# Shaping a nanobody against a peroxiredoxin

A phenylalanine, flanked by proline and leucine, sits in a loop on our target, a thioredoxin-dependent peroxiredoxin from Paenibacillaceae. Helices and strands bearing charged residues surround it.

Target: MARTKAKAKVGKPAPDFELPGSNGENVRLSDFRGRNVVLYFYPKDLTATCTQQSCDFRDANAEMLALNTVIIGISIDPVKTHLRFIEKHELPFLLLADTEHAVCELYGVWQLKKLYGREYMGIVRSTFLIDEGGKLVREWRKVLIKGHTEKVLEAVKELREGKKKAAVKKKPAARKKPAAKKKPSEG

Starting nanobody: QVQLVESGGGLVQPGGSLRLSCVDSRSRIVLSRLNWYRQAPGKERELVAALNFKGETDYADSVKGRFTISRDNAKNTVYLQMRDLKPEDTAVYYCNLRFSVSGSLNPWGQGTQVTVSS

Predicted structure:
């Protein structure tokens, strides 16, 4: 079969999807329009490397939220396993269950892997930054977790700084404040 | 450890306003269903207002049009703006986050007293 081409491309709308979430609801990527999304794919709940990555993101979560950014994790584990992972490590963000690996394929992260000479299909650790309008603006594929959260946070800061520069260029016309400063303005 | 801290309760005259706050030290409000409950002496705890992560709200009939639930994601804070308060609104108000389908992961605040008296 011809390789299904990943539809996630930087500069284009991130492919939408719907998956069961750790919150007991079906969650769409499009539910998060108006917020940046750090979407990370990780191989398996409760393993050493995936735990460290998720804890790193946990520890950055408050700063991400202050930058209008939510973190969403995806693996092929079922929701029940996600709940144990969240509880054990106090993860403050949603984990989504892609048990049929369809969203992993959509993002091009379901690939042939080798471990000790054995081959198997699995998630290649990857992170995607999606802006407030749903455009994929940055990706990291084949992630090594040391320093990774800091790189993602820096990218989020750059994205917000670029938005601030664009807003300044649009001329701040909303300010209508005469010298009196006593307008019963908008609330 | 999960911590929710409620504030903003107090004594107010009928027709007055109060704004309750609930701060989540674990930064989970943006992805949670946010609930305010209240319990008057001798009565069962009742849901007053809810806000899901998609922005949809639900209110008890007794408070519709007078109470507004909201959140500030940057401050990890849930609000309940209460207007046109009535003596029957007197209760302890509790904040609750429904973060997980597992109830043990869904924290509650300790409550804040609202007293509406003439």
């Amino acid at each position: 079969m011809a390789r299904t081409k990943a539809k996630a491309k930087v500069g284009k709308p991130a492919p939408d999807f719907e998956l069961p979430g750790s919150n007991g609801e079906n969650v769409r990527l499009s539910d998060f329009r108006g917020r940046n999304v750090v979407l990370y794919f990780y191989p398996k709940d409760l393993t050493a490397t995936c735990t460290q990555q998720s804890c790193d993101f946990r520890d950055a979560n408050a700063e991400m939220l202050a930058l209008n950014t939510v973190i969403i994790g995806i693996s092929i584990d079922p929701v029940k396993t996600h709940l144990r992972f969240i509880e054990k490590h106090e993860l403050p963000f949603l984990l989504l269950a892609d048990t049929e690996h369809a969203v992993c394929e959509l993002y091009g992260v379901w690939q042939l892997k080798k471990l000790y000479g054995r081959e198997y299909m699995g998630i290649v650790r990857s992170t995607f930054l999606i802006d407030e309008g749903g455009k994929l603006v940055r990706e990291w594929r084949k992630v090594l977790i040391k320093g990774h959260t800091e790189k993602v946070l820096e990218a989020v800061k750059e994205l917000r700084e670029g938005k601030k520069k664009a807003a300044v260029k649009k001329k701040p016309a909303a300010r209508k404040k005469p010298a009196a400063k006593k307008k019963p303005s908008e609330g | 450890q999960v911590q929710l801290v409620e504030s903003g309760g107090g004594l107010v005259q009928p027709g007055g306003s109060l704004r309750l706050s609930c701060v989540d030290s674990r930064s989970r409000i943006v992805l949670s269903r946010l609930n305010w409950y209240r319990q008057a002496p001798g009565k069962e705890r009742e849901l007053v207002a809810a806000l899901n992560f998609k922005g949809e709200t639900d209110y008890a009939d007794s408070v519709k049009g007078r109470f507004t639930i909201s959140r500030d994601n940057a401050k990890n804070t849930v609000y309940l703006q209460m207007r046109d308060l009535k003596p029957e609104d007197t209760a302890v108000y509790y904040c609750n986050l429904r973060f997980s389908v597992s109830g043990s992961l869904n924290p509650w605040g300790q409550g804040t007293q609202v007293t509406v008296s003439s």

All structures and outcomes here are computed, not measured. Numbering runs sequentially along each chain, without an antibody scheme. Mutations are always in the binder, and each design is compared with the current lead, initially the starting nanobody.

## Lys54 to Arg

Lys54, in CDR2, rests against target Asp31, close to the like charge of target Arg28. The predicted verdict on arginine: better, so it becomes the current lead.

Arg54 forms salt bridges with target Glu25 and Asp31 and hydrogen-bonds to the Asn26 backbone. Its broad guanidinium group probably spans partners that lysine cannot.

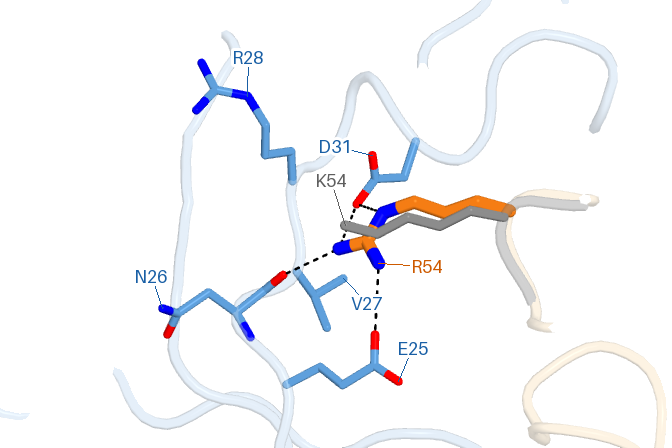
Lys54 to Arg beside target Glu25, Asn26 and Asp31, with the old side chain gray, the new one orange and target residues blue. In every panel, a dashed line is a polar contact in that particular model; the text follows the consensus of the predictions, so the two can differ.

## Leu31 to Lys

Leu31, in CDR1, nestles among target Phe32, Val70, Phe93 and Leu94. Lysine pushes predicted binding sharply downward.

No reliable pose emerges, plausibly because burying a charge among hydrophobic residues is costly.

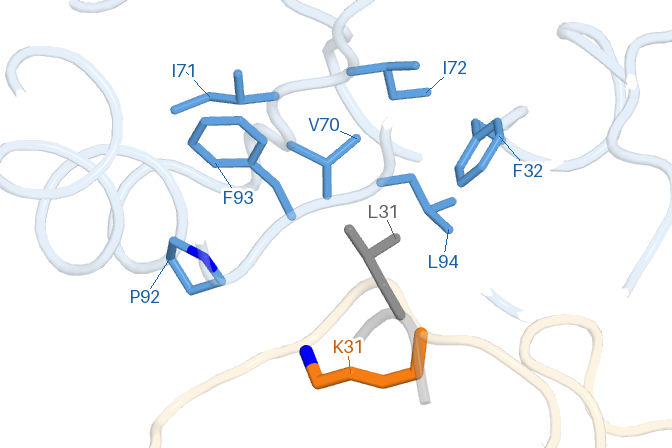
Leu31 to Lys near target Phe32, Val70, Phe93 and Leu94.

## Arg26 to His

Arg26, in CDR1, forms a salt bridge with target Glu90. When histidine is introduced, predicted binding is essentially unchanged, and the current lead stays.

His26 only grazes target Glu90 and Pro92. The salt bridge seems dispensable, perhaps because water competes for it.

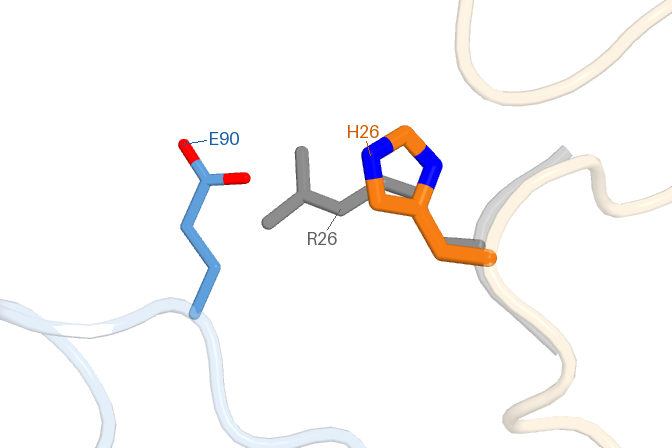
Arg26 to His beside target Glu90.

## Phe99 to His

Phe99, in CDR3, lies against target Pro92 and Phe93. With histidine here, the binder is expected to bind less strongly.

His99 merely brushes these residues. Binder Arg33 gains a salt bridge to target Glu25 while Arg54 loses its own. A smaller, polar ring probably covers the hydrophobic loop poorly.

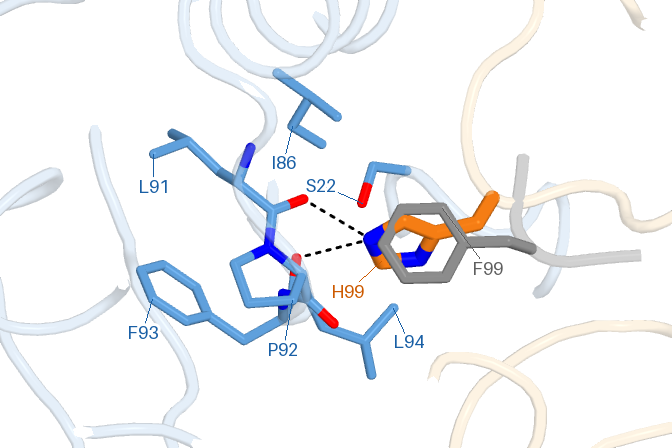
Phe99 to His near target Pro92 and Phe93.

## Arg54 to His

Arg54 links target Glu25, Asn26 and Asp31. The change to histidine hurts predicted binding badly.

The complex has no dependable pose. Shorter and mostly uncharged, histidine presumably cannot bridge the acids.

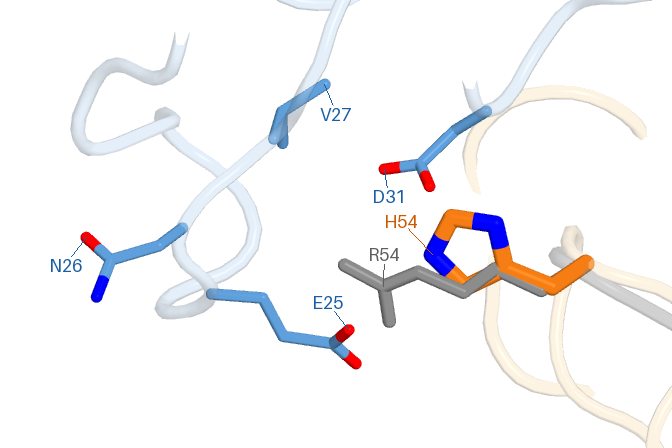
Arg54 to His, overlaid on the earlier design's pose, near target Glu25, Asn26 and Asp31.

## Phe53 to Leu

Phe53, in CDR2, covers target Glu25, Val27, Asp31 and Phe32. Swap in leucine and the model gives a weaker binder.

Leu53 makes only glancing contact, binder Leu31 loses target Phe32 and Val70, and Arg54 trades Glu25 for Glu18. The broad ring may steady its neighbours.

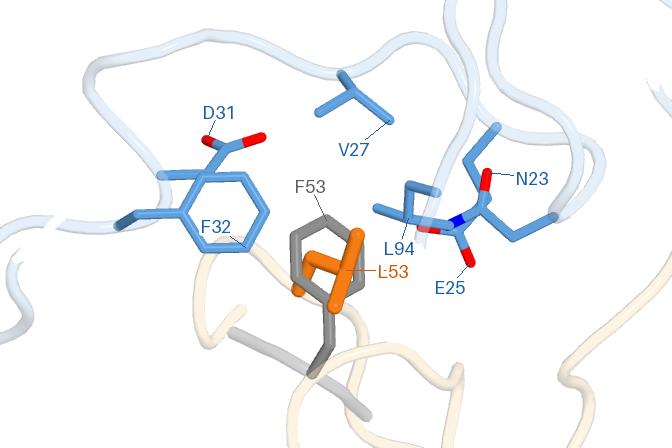
Phe53 to Leu near target Glu25, Val27, Asp31 and Phe32.

## Glu56 to Ser

Glu56, in CDR2, has no lasting contact with the target. Serine is predicted to be equivalent and is not carried forward.

Ser56 finds no stable partner either, which likely explains the indifference.

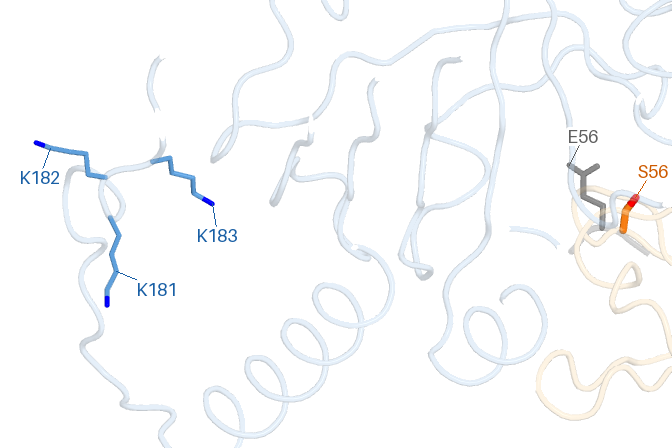
Glu56 to Ser with target Lys181, Lys182 and Lys183.

## Leu31 to Val

Leu31 still touches target Phe32, Val70, Phe93 and Leu94. Valine drives predicted binding strongly upward, and this design becomes the current lead.

Val31 retains only Leu94, while binder Ser27 settles against target Ala62 and Phe99 against Ile86. Contacts alone hardly explain so large a gain. A compact hydrophobic residue may let the surrounding loops seat better.

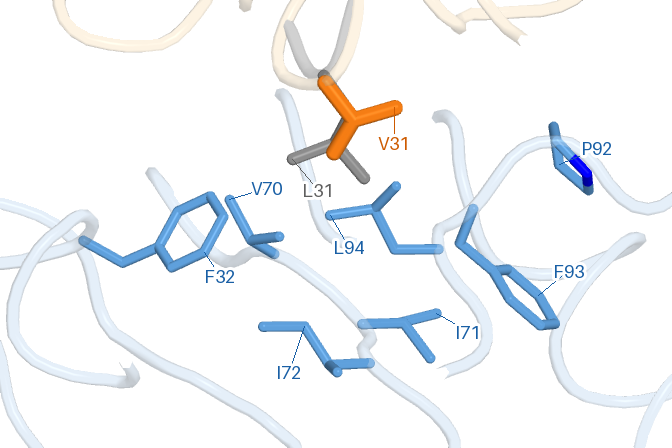
Leu31 to Val near target Phe32, Val70, Phe93 and Leu94.

## Ser27 to Tyr and Phe99 to Leu

Ser27, in CDR1, touches target Ala62 and hydrogen-bonds through its backbone to Asn61. Phe99 covers target Ile86, Pro92 and Phe93. When both mutations are introduced, predicted binding is greatly weakened.

Tyr27 leans on target Ala62 and Leu65 without the hydrogen bond, and Leu99 only skims Ser22 and Asn23. Either loss could matter, and this design cannot separate them.

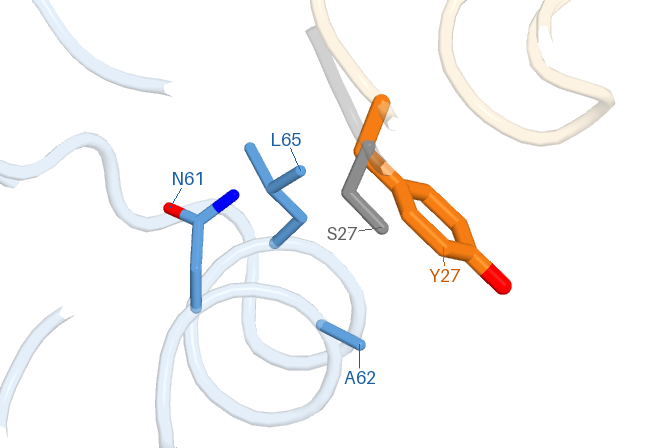
Ser27 to Tyr near target Asn61, Ala62 and Leu65.

## Arg28 to Ser

The binder's Arg28, in CDR1, lies along target Pro92. With serine instead, it is expected to bind far less strongly.

Ser28 scarcely reaches the target, binder Arg26 loses its salt bridge, and Ser27 leaves target Ala62. Arginine's long side chain probably braces CDR1 against the proline.

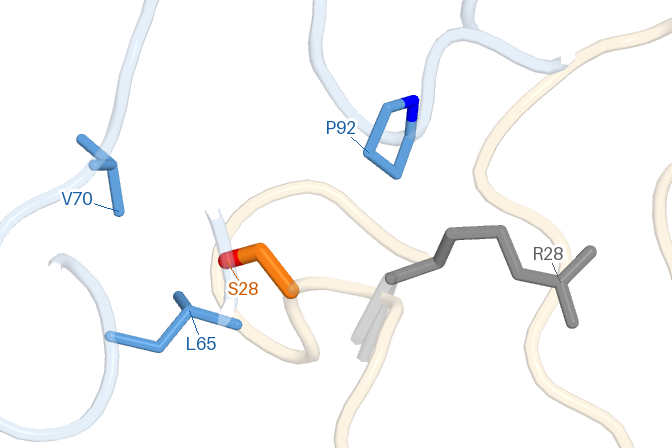
Arg28 to Ser near target Leu65, Val70 and Pro92.

## Arg26 to Lys and Phe53 to Asn

Arg26 pairs with target Glu90, and Phe53 rests on Glu25, Asp31 and Phe32. Together, the mutations severely hurt predicted binding.

Lys26 just grazes target Leu65, Asn53 keeps only Asp31, and binder Ser27 and Arg28 lose their holds. Earlier single mutations make the missing ring the likelier cause, though neither mutation is isolated here.

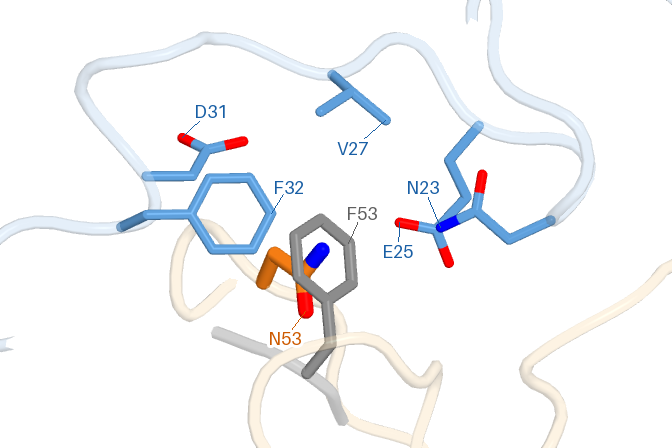
Phe53 to Asn near target Glu25, Asp31 and Phe32.

## Val30 to Leu and Ser102 to Asn

Val30, in CDR1, sits against target Arg35, Leu65 and Val70, while Ser102, in CDR3, brushes Leu83. Swap in this pair and the binder ends up weaker in the prediction.

Leu30 keeps the same partners, and Asn102 lightly touches target Leu83 and Glu87. These contacts neither explain the decline nor assign it to one mutation.

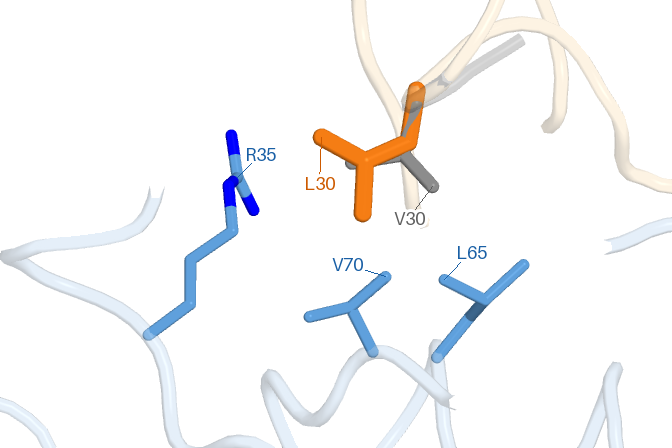
Val30 to Leu near target Arg35, Leu65 and Val70.

## Val31 to Asn

Val31 contacts target Leu94. The predicted verdict on asparagine: far worse.

Asn31 keeps that contact and adds a backbone hydrogen bond to target Asn23, while binder Ser27 loses Ala62. Like lysine, a polar amide probably suits these hydrophobic surroundings poorly, so small size is not enough.

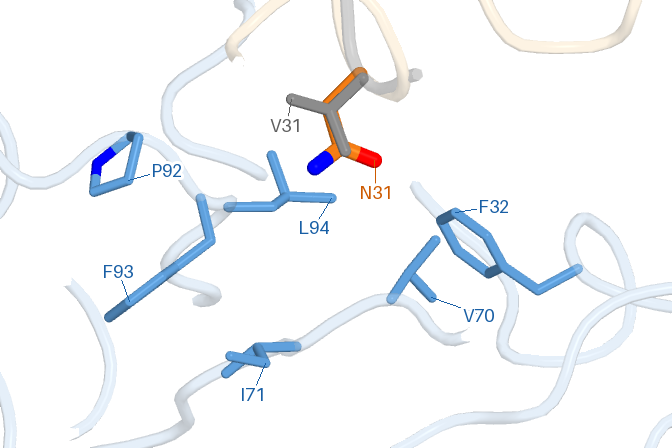
Val31 to Asn near target Phe32, Val70 and Leu94.

## Arg54 to Ser

Arg54 still engages target Glu25, Asn26 and Asp31, despite the nearby target Arg28. Serine sends predicted binding steeply downward.

Ser54 holds no persistent contact, and binder Phe53 loses target Glu25. As with histidine, reach and positive charge appear to be missing.

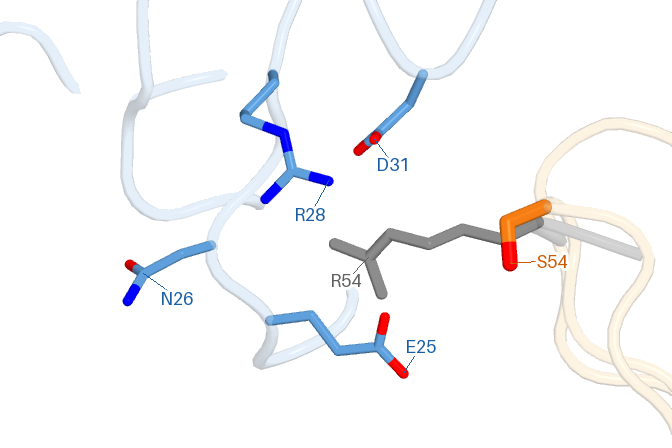
Arg54 to Ser near target Glu25, Asn26, Arg28 and Asp31.

## Ser100 to Ala and Val101 to Pro

In CDR3, Ser100 skims target Ser22, Asn23 and Leu83. Val101 touches target Gly24 and Leu83 and shares a backbone hydrogen bond with Ser22. When both mutations are introduced, predicted binding improves, and both join the current lead.

Ala100 remains in light contact. Pro101 gives up the hydrogen bond but fits against target Asn23, Gly24 and Leu83. Binder Ser104 gains a hydrogen bond to target Glu87, and Leu105 reaches Ile86. The pair may set the loop in a favorable shape, but neither earns the credit alone.

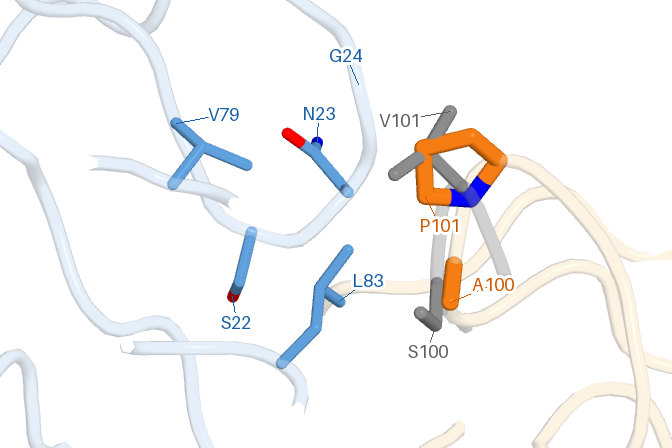
Val101 to Pro and Ser100 to Ala near target Ser22, Asn23, Gly24 and Leu83.

## Phe53 to Leu, with Val31, Ala100 and Pro101 present

Phe53 continues to cover target Glu25, Asp31 and Phe32. With leucine, this binder is expected to bind less strongly.

Leu53 retains only Phe32. The same outcome in both backgrounds suggests that the ring's breadth matters.

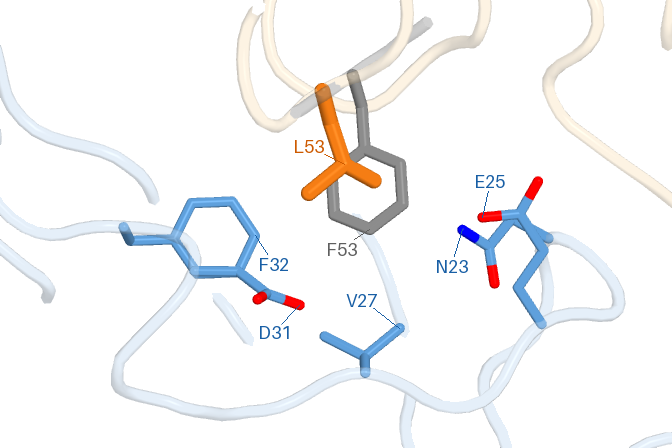
Phe53 to Leu near target Glu25, Asp31 and Phe32.

## The resulting design

The best design carries Leu31 to Val, Lys54 to Arg, Ser100 to Ala and Val101 to Pro. It is predicted to bind far better than the start, with a confidently modelled interface.

Final nanobody: QVQLVESGGGLVQPGGSLRLSCVDSRSRIVVSRLNWYRQAPGKERELVAALNFRGETDYADSVKGRFTISRDNAKNTVYLQMRDLKPEDTAVYYCNLRFAPSGSLNPWGQGTQVTVSS

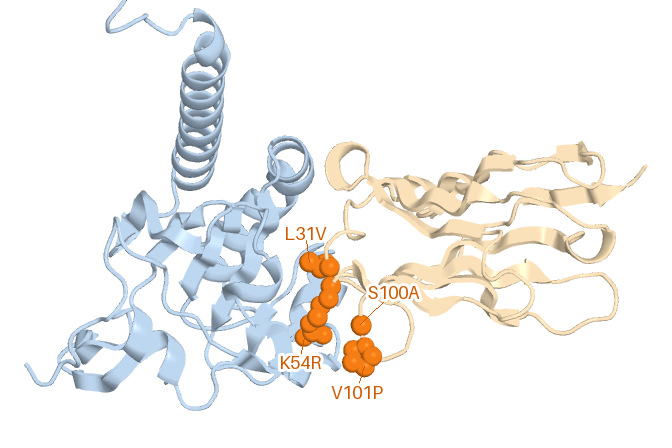
The whole final complex, with the target pale blue, the binder pale orange and side chains that differ from the start as orange spheres.

## What this target wants

The predictions favor arginine at binder position 54, reaching target Glu25 and Asp31, and a compact hydrophobic valine at 31, beside target Leu94. They favor phenylalanine at 53, over target Phe32, and at 99, over Pro92 and Phe93. Binder position 28 appears to need a long side chain, such as arginine, along target Pro92. Ala100 and Pro101 are favored as a pair.

Binder positions 26 and 56 tolerate histidine and serine respectively, while Ser27 and Val30 are sensible to keep, although they were changed only in pairs. The predictions argue against lysine or asparagine at 31, short side chains at 28 or 54, and smaller replacements for either phenylalanine.